The target is the transcription factor Pcc1 from Nitrososphaerota.

Target sequence: MEFRLTAVIHLDVDRAEILYHAILPEVRDIPSRRVSADLSVEDGKLILSISAADLVALRAALNSFLRFISSTLQTLEAVSRLG

Starting binder: DDDDDDEDEEEADEEALKQLLRLFIQAAKLLERIKKAKKEGKDEEAEEDKKKFKKTIKRIESVYSSLSKKHRQHLAPTVNKIVKKYNNELKELN

Folding the sequences together gives this model.
Amino acid sequence: MEFRLTAVIHLDVDRAEILYHAILPEVRDIPSRRVSADLSVEDGKLILSISAADLVALRAALNSFLRFISSTLQTLEAVSRLG
Amino acid sequence: DDDDDDEDEEEADEEALKQLLRLFIQAAKLLERIKKAKKEGKDEEAEEDKKKFKKTIKRIESVYSSLSKKHRQHLAPTVNKIVKKYNNELKELN
Repeated sequence: MEFRLTAVIHLDVDRAEILYHAILPEVRDIPSRRVSADLSVEDGKLILSISAADLVALRAALNSFLRFISSTLQTLEAVSRLG
Repeated sequence: DDDDDDEDEEEADEEALKQLLRLFIQAAKLLERIKKAKKEGKDEEAEEDKKKFKKTIKRIESVYSSLSKKHRQHLAPTVNKIVKKYNNELKELN
């Protein structure tokens, strides 16, 4: 019996489409067979789903994607204050 | 001269913004690869990735410099903060 662990992150952001395209290549090119991910934009919300075979793999993947999200969100917020 | 400098500048800045976001992600991935390589004792691999990281930082600065003056002024604190954070992380991996 094998476990399948899933984490879902919902981001309500003004420029979800830009964030989606920035992160999408990392979702498609995950180097581990123990991790899979899906990324979508619905209703202006970015939805990131990460599935992993164990907690160590899930934690590592979450840490990586949250790092990617942090730098990109900071930049997009700065652009939103242009004006 | 009825050019659309503001619209063209906005479109060019948006493309540069997308490129900047991807470069930040590339730099973060390289830091993760360097950390893994050093933990596994693969020093030659770590040095190669450090060279790629430094090139990525240089490209970030180049893309940032290509932005309009208005966008550069607003983005400067954020870009500087992220680059400083990434460079400090690299120093801690040594």

All structures and binding effects here are computed rather than measured, so they may be mistaken.

## Variant 1: L21F

With L21F, the binder is predicted to hold the target far more loosely than the starting design, which remains the incumbent. Leu21, on the binder's first helix, nestles among the target's Ala22, Thr72, Thr75 and Leu76. Phenylalanine gives up Ala22 and reaches the target's Ile18 instead, while binder Ile25 loses target Thr72. The ring is probably too bulky for this spot and disturbs the packing a helical turn away.

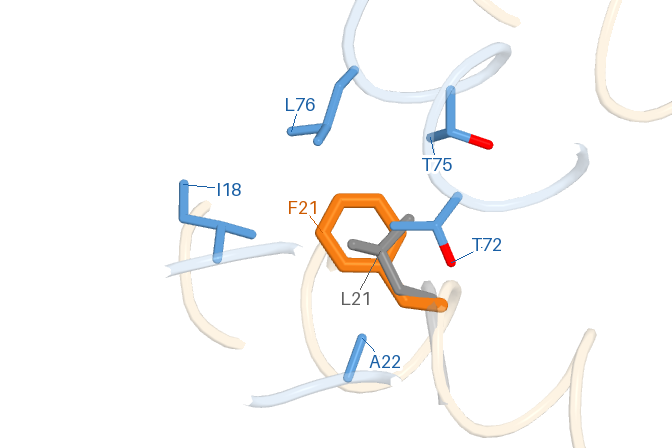
L21F beside target Ile18, Ala22, Thr72, Thr75 and Leu76, with the old side chain gray, the new one orange and target residues blue. Only one of the repeated predictions is pictured each time, with dashes for its possible hydrogen bonds; a bond that most other predictions lack is treated as absent in the text.

## Variant 2: S62A

Next to the incumbent, the S62A variant is expected to bind about equally well. Position 62 is on the binder's second helix, where neither serine nor alanine makes lasting contact with the target. Removing the hydroxyl seems to matter little, and Ser62 stays.

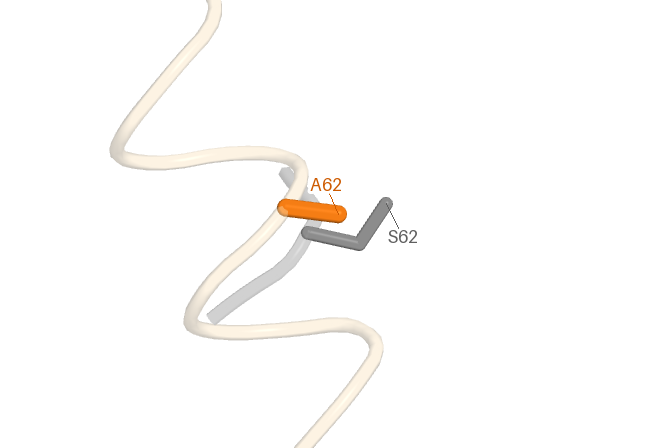
S62A, with no target residue near enough to draw.

## Variant 3: A28L

The A28L variant's predicted binding outperforms the incumbent's, so it takes over. Ala28, on the first helix, lies against the target's Arg67 and Phe68. Leucine keeps those partners and probably fills the space between the arginine's aliphatic stem and the aromatic ring more completely than a methyl group can.

Other contacts adjust too. Binder Lys18 picks up target His21 and binder His71 picks up target Val79, while binder Glu32 stops packing against target Ser64.

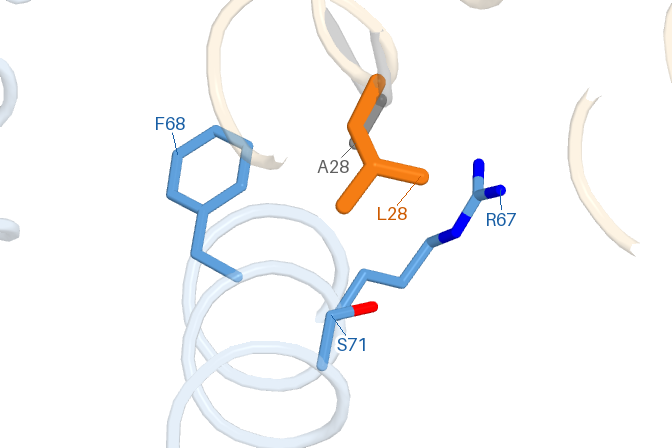
A28L with target Arg67, Phe68 and Ser71.

## Variant 4: K36F

It would seem that K36F lowers the predicted affinity, and it is dropped. Neither side chain at this first-helix position has a stable partner on the target, yet contacts disappear elsewhere. Binder Lys18 and Arg22 let go of target His21, and binder Tyr86 loses its hydrogen bond to target Ser71. The effect looks indirect, and the contacts don't reveal how it arises.

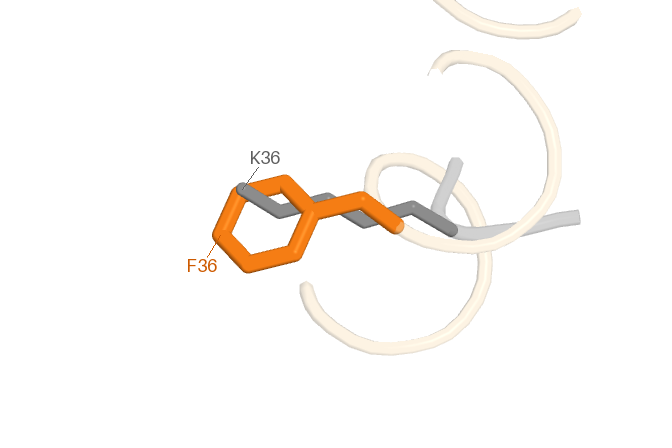
K36F, with no target residue close enough to show.

## Variant 5: I25V

Provided I25V is present, the binder's hold is expected to loosen greatly, so Ile25 is kept. This first-helix residue touches the target's Ala22, Ile23, Glu26, Phe68 and Thr72, bridging two target helices. Valine, one carbon shorter, reaches only Glu26 and Phe68.

Binder Leu21 also loses target Ala22, and binder Lys18 and Arg22 lose target His21. A new contact between binder Leu75 and target Ala78 doesn't compensate. Valine probably leaves a gap in the middle of the hydrophobic interface.

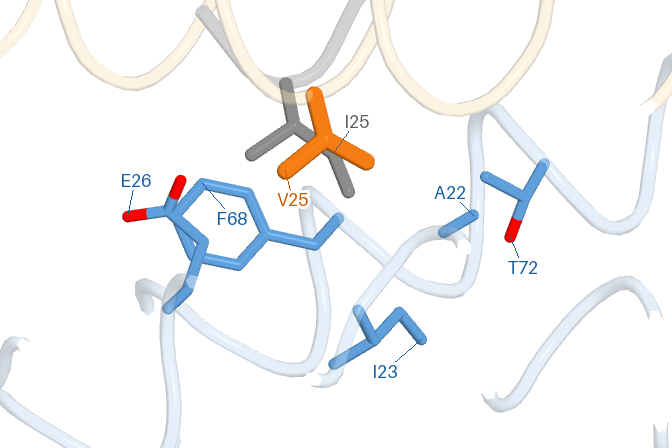
I25V among target Ala22, Ile23, Glu26, Phe68 and Thr72.

## Variant 6: K29G

With K29G in place, the binder is predicted to fall far short of the incumbent and is set aside. Lys29, on the first helix, packs against the target's Glu26 and Phe68 and forms a salt bridge with Glu26. The variant has no reliable modelled pose, so its contacts can't be read. Glycine removes both the charge and the hydrocarbon stem, and it tends to destabilize helices. Any of these could contribute.

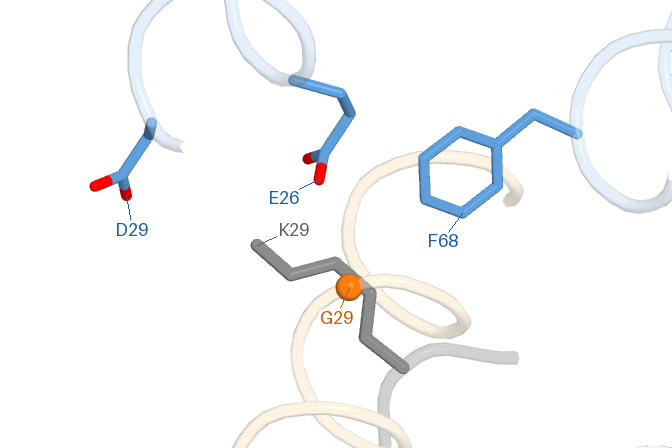
K29G near target Glu26, Asp29 and Phe68.

## Variant 7: K18L

As for K18L, this binder is predicted to grip the target much as the incumbent does, and Lys18 stays. The lysine, on the first helix, rests against the target's Ile18 and His21. Leucine keeps both and adds target Ala22. Binder Leu17 and Leu21 also reach target Ile18, and binder Glu14 forms a salt bridge with target Arg15.

However, binder Ile25 loses target Thr72 and binder Ile82 loses target Ser71. Gains at one end of the interface may simply be offset by losses nearer its center.

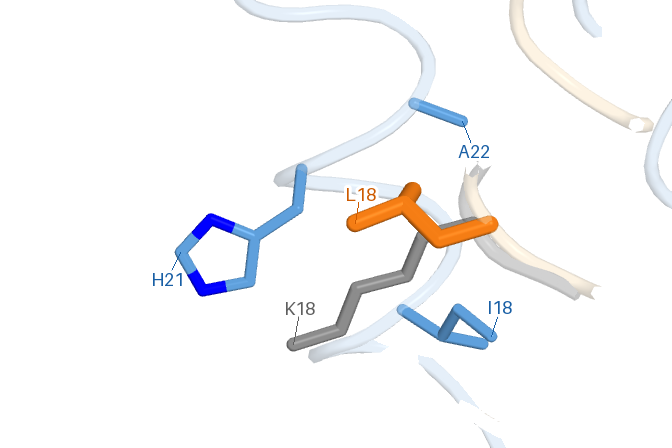
K18L with target Ile18, His21 and Ala22.

## Variant 8: L28M

Next to the incumbent, the L28M variant is predicted to bind far worse, so Leu28 remains. Leucine sits against the target's Arg67 and Phe68, but with methionine no dependable binding pose emerges. Since alanine also does worse than leucine here, hydrophobicity alone seems insufficient. The site may prefer leucine's compact, branched shape to a longer, more flexible chain.

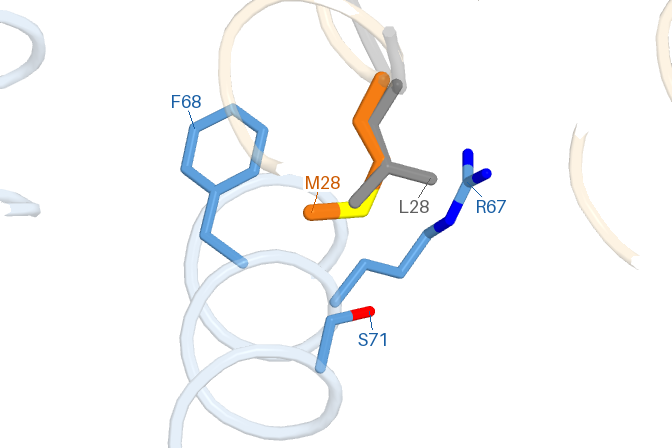
L28M beside target Arg67, Phe68 and Ser71.

## Variant 9: F24I

The F24I variant's modelled binding underperforms the incumbent's, and it is not retained. Phe24, on the first helix, packs against the target's Thr75. Isoleucine only grazes Thr75 and the target's Ser71, and binder Ile82 loses its own contact with Ser71. The smaller side chain probably can't cover this stretch of target helix as the broad ring does.

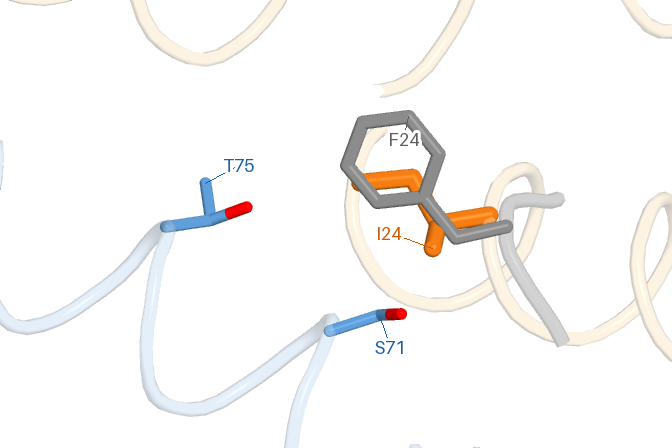
F24I with target Ser71 and Thr75.

## Variant 10: H74A

It would seem that H74A leaves the predicted affinity much higher, and this variant, which also carries A28L, becomes the incumbent. Position 74 is on the binder's third helix, and both histidine and alanine pack against the target's Leu82.

The visible change is on the first helix. Binder Arg22 moves its hydrogen bond from the backbone of target His21 to that of target Ala22, packs against target Pro25 and forms a salt bridge with target Glu26. A small, helix-favoring residue beside Leu82 may let the binder settle more snugly, though the contacts don't establish that link.

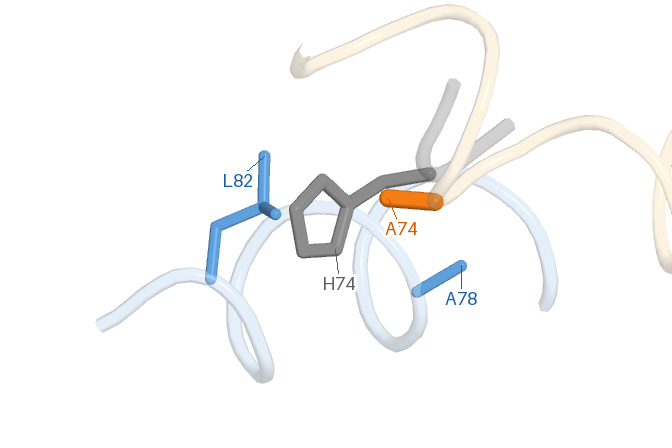
H74A next to target Ala78 and Leu82.

## Variant 11: E45D

Provided E45D is the only change, the binder's hold is expected to stay about the same. Neither glutamate nor aspartate at this second-helix position engages the target, and the negative charge is preserved. The incumbent keeps Glu45.

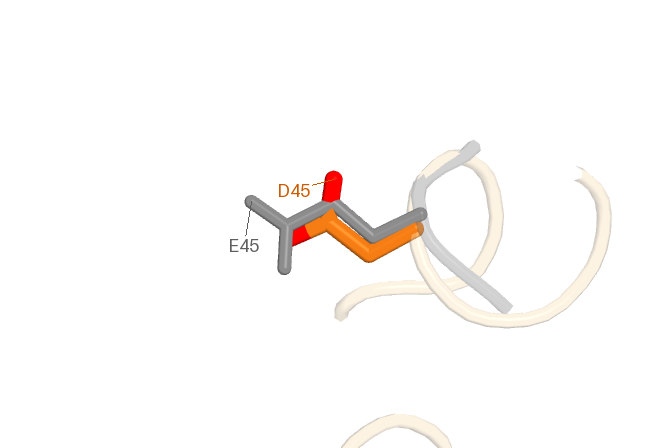
E45D, with no target residue within drawing range.

## Variant 12: K18P

With K18P in place, the binder is predicted to do far worse than the incumbent and is discarded. Lys18 packs against the target's Ile18, whereas proline makes no lasting contact. Binder Arg22, a turn along, also loses its hydrogen bond to target Ala22, its packing on Pro25 and its salt bridge with Glu26.

Leucine is tolerated at position 18, so losing the charge is an unlikely cause. More probably, proline distorts the first helix, since it has no backbone NH to donate a helical hydrogen bond.

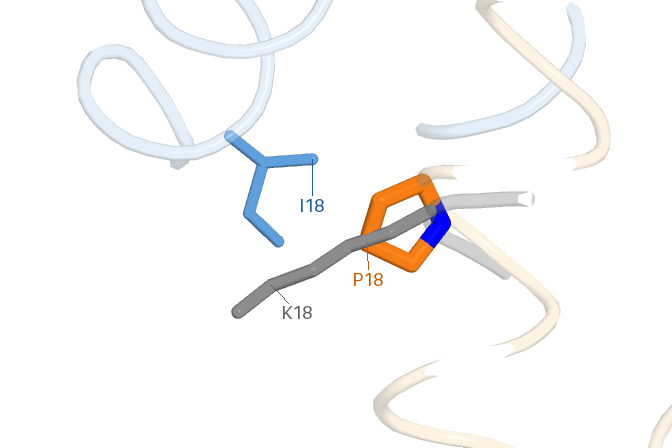
K18P beside target Ile18.

## Variant 13: I25V

Regarding I25V, now on the binder carrying A28L+H74A, the prediction is looser binding, and Ile25 stays. Valine again keeps the target's Glu26 and Phe68 but loses Ala22, Ile23 and Thr72. Binder Phe24 comes off target Ser71 and binder Lys29 off target Phe68, although binder Glu32 gains a hydrogen bond to target Ser64.

The penalty is milder than before, but losing the same partners in both backgrounds suggests that isoleucine's extra reach matters.

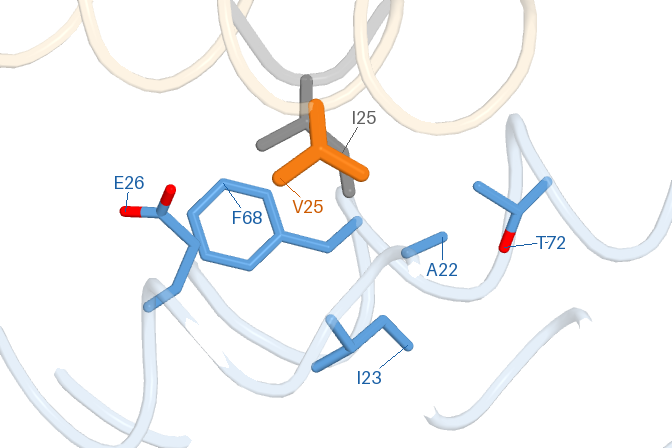
I25V with target Ala22, Ile23, Glu26, Phe68 and Thr72.

## Variant 14: E32D

Next to the incumbent, the E32D variant is predicted to bind about as well, so Glu32 is kept. This first-helix glutamate only brushes the target's Arg67, while aspartate forms a salt bridge with it. An ion pair at the edge of an interface competes with water, which may explain why it brings no clear gain.

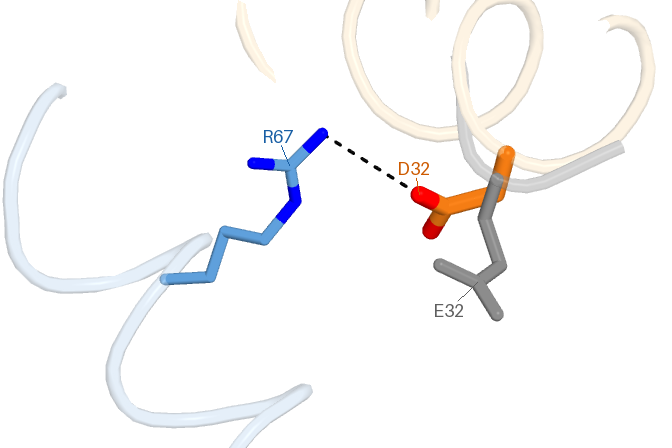
E32D with target Arg67.

## Variant 15: K81R

The K81R variant's computed binding parallels the incumbent's, and Lys81 remains. On the third helix, lysine makes only glancing contact with the target's Gln74. Arginine keeps the positive charge and adds a hydrogen bond to Gln74. Holding two flexible, polar side chains together probably costs about as much as the bond returns.

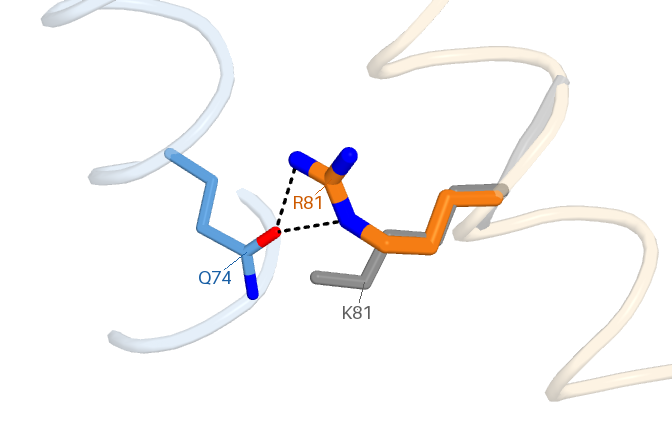
K81R with target Gln74.

## Variant 16: Y86S

It would seem that Y86S leaves the predicted affinity far lower, so it is not carried forward. Tyr86 reaches from the third helix to hydrogen-bond with the target's Ser71. Serine also has a hydroxyl, but is presumably too short to deliver it, and makes no steady contact.

Binder Lys18, Leu21 and Phe24 lose target Ile18, Leu76 and Ser71 respectively, while binder Glu32 gains a hydrogen bond to target Ser64. Such scattered changes suggest that the ring also helps position the binder's helices.

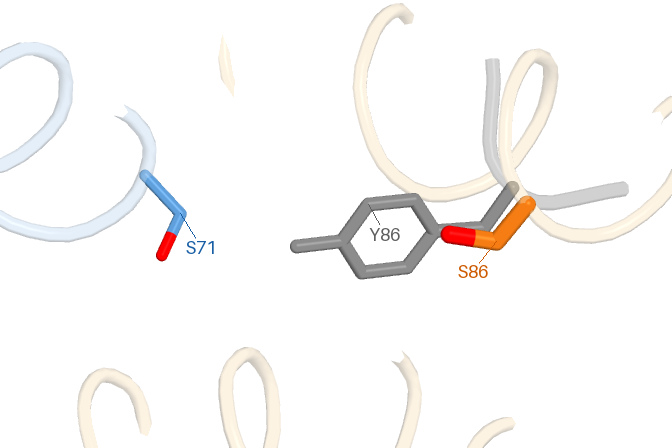
Y86S with target Ser71.

## Variant 17: K70L

Provided K70L is present, the binder's hold is predicted to loosen, and Lys70 is retained. Both side chains pack against the target's Leu82 from the third helix, so the contacts don't explain the drop. Lysine may suit this peripheral spot because its stem can touch the leucine while its charged tip stays in water.

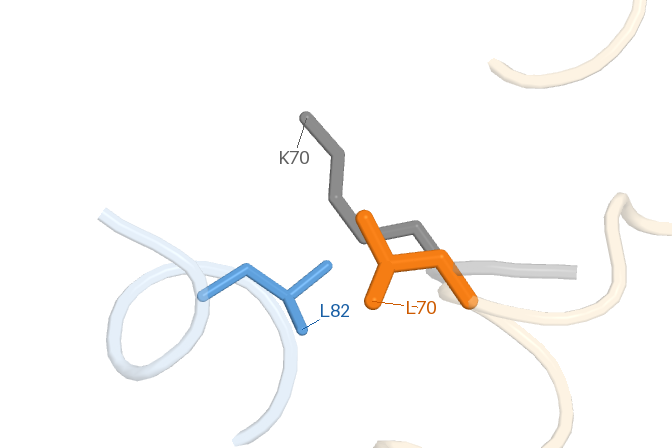
K70L beside target Leu82.

## Variant 18: L17K

With L17K in place, the binder is expected to bind far more weakly than the incumbent, and Leu17 stays. This first-helix leucine packs against the target's Leu76 and Val79. The lysine variant yields no trustworthy pose, plausibly because it would push a charge into a hydrophobic patch.

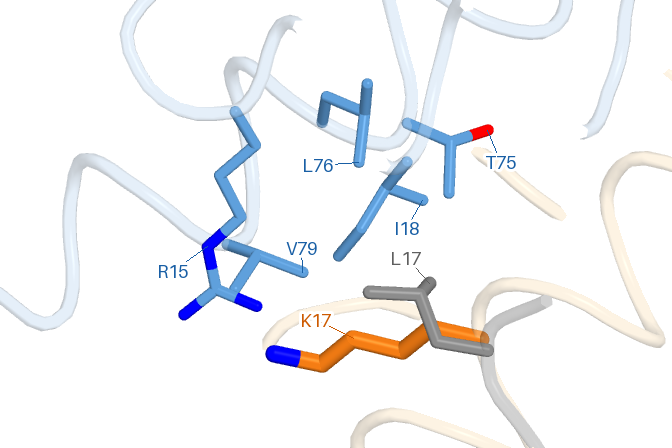
The L17K variant laid onto the earlier design's pose, with target Arg15, Ile18, Thr75, Leu76 and Val79.

## The overall best design

The best design carries A28L+H74A. It is predicted to bind far better than the starting binder, and its interface is modelled with confidence.

Final binder: DDDDDDEDEEEADEEALKQLLRLFIQALKLLERIKKAKKEGKDEEAEEDKKKFKKTIKRIESVYSSLSKKHRQALAPTVNKIVKKYNNELKELN

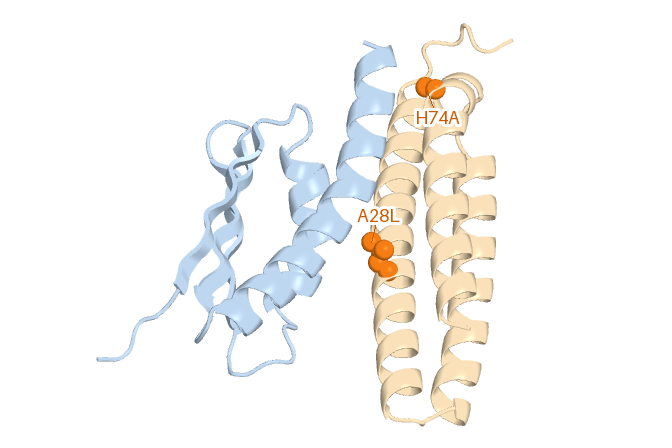
The whole final complex, with the target pale blue, the binder pale orange and the side chains that differ from the start as orange spheres.

## What Pcc1 wants from a binder

The predictions favor a closely fitted hydrophobic stripe along the binder's first helix. Leu17 covers target Leu76 and Val79, Leu21 fits among target Ala22, Thr72, Thr75 and Leu76, and Phe24 lies over target Ser71 and Thr75. Ile25 spans from target Ala22 and Ile23 to Phe68 and Thr72, and Leu28 meets target Arg67 and Phe68. Beside this stripe, the binder's Arg22 and Lys29 pair long stems with positive charges that suit target Glu26.

On the third helix, the predictions favor a small residue, alanine, at position 74 and lysine over leucine at 70, both against target Leu82. They also favor a tyrosine at 86, long enough to hydrogen-bond with target Ser71.

Conservative changes at binder positions 32, 45, 62 and 81 make little predicted difference, even when they add a salt bridge or hydrogen bond, and position 18 accepts lysine or leucine. The models argue against a charge at 17, a bulky ring at 21, smaller side chains at 24, 25 or 86, methionine at 28, and phenylalanine at 36. They also disfavor helix-disrupting residues along the first helix, such as proline at 18 or glycine at 29.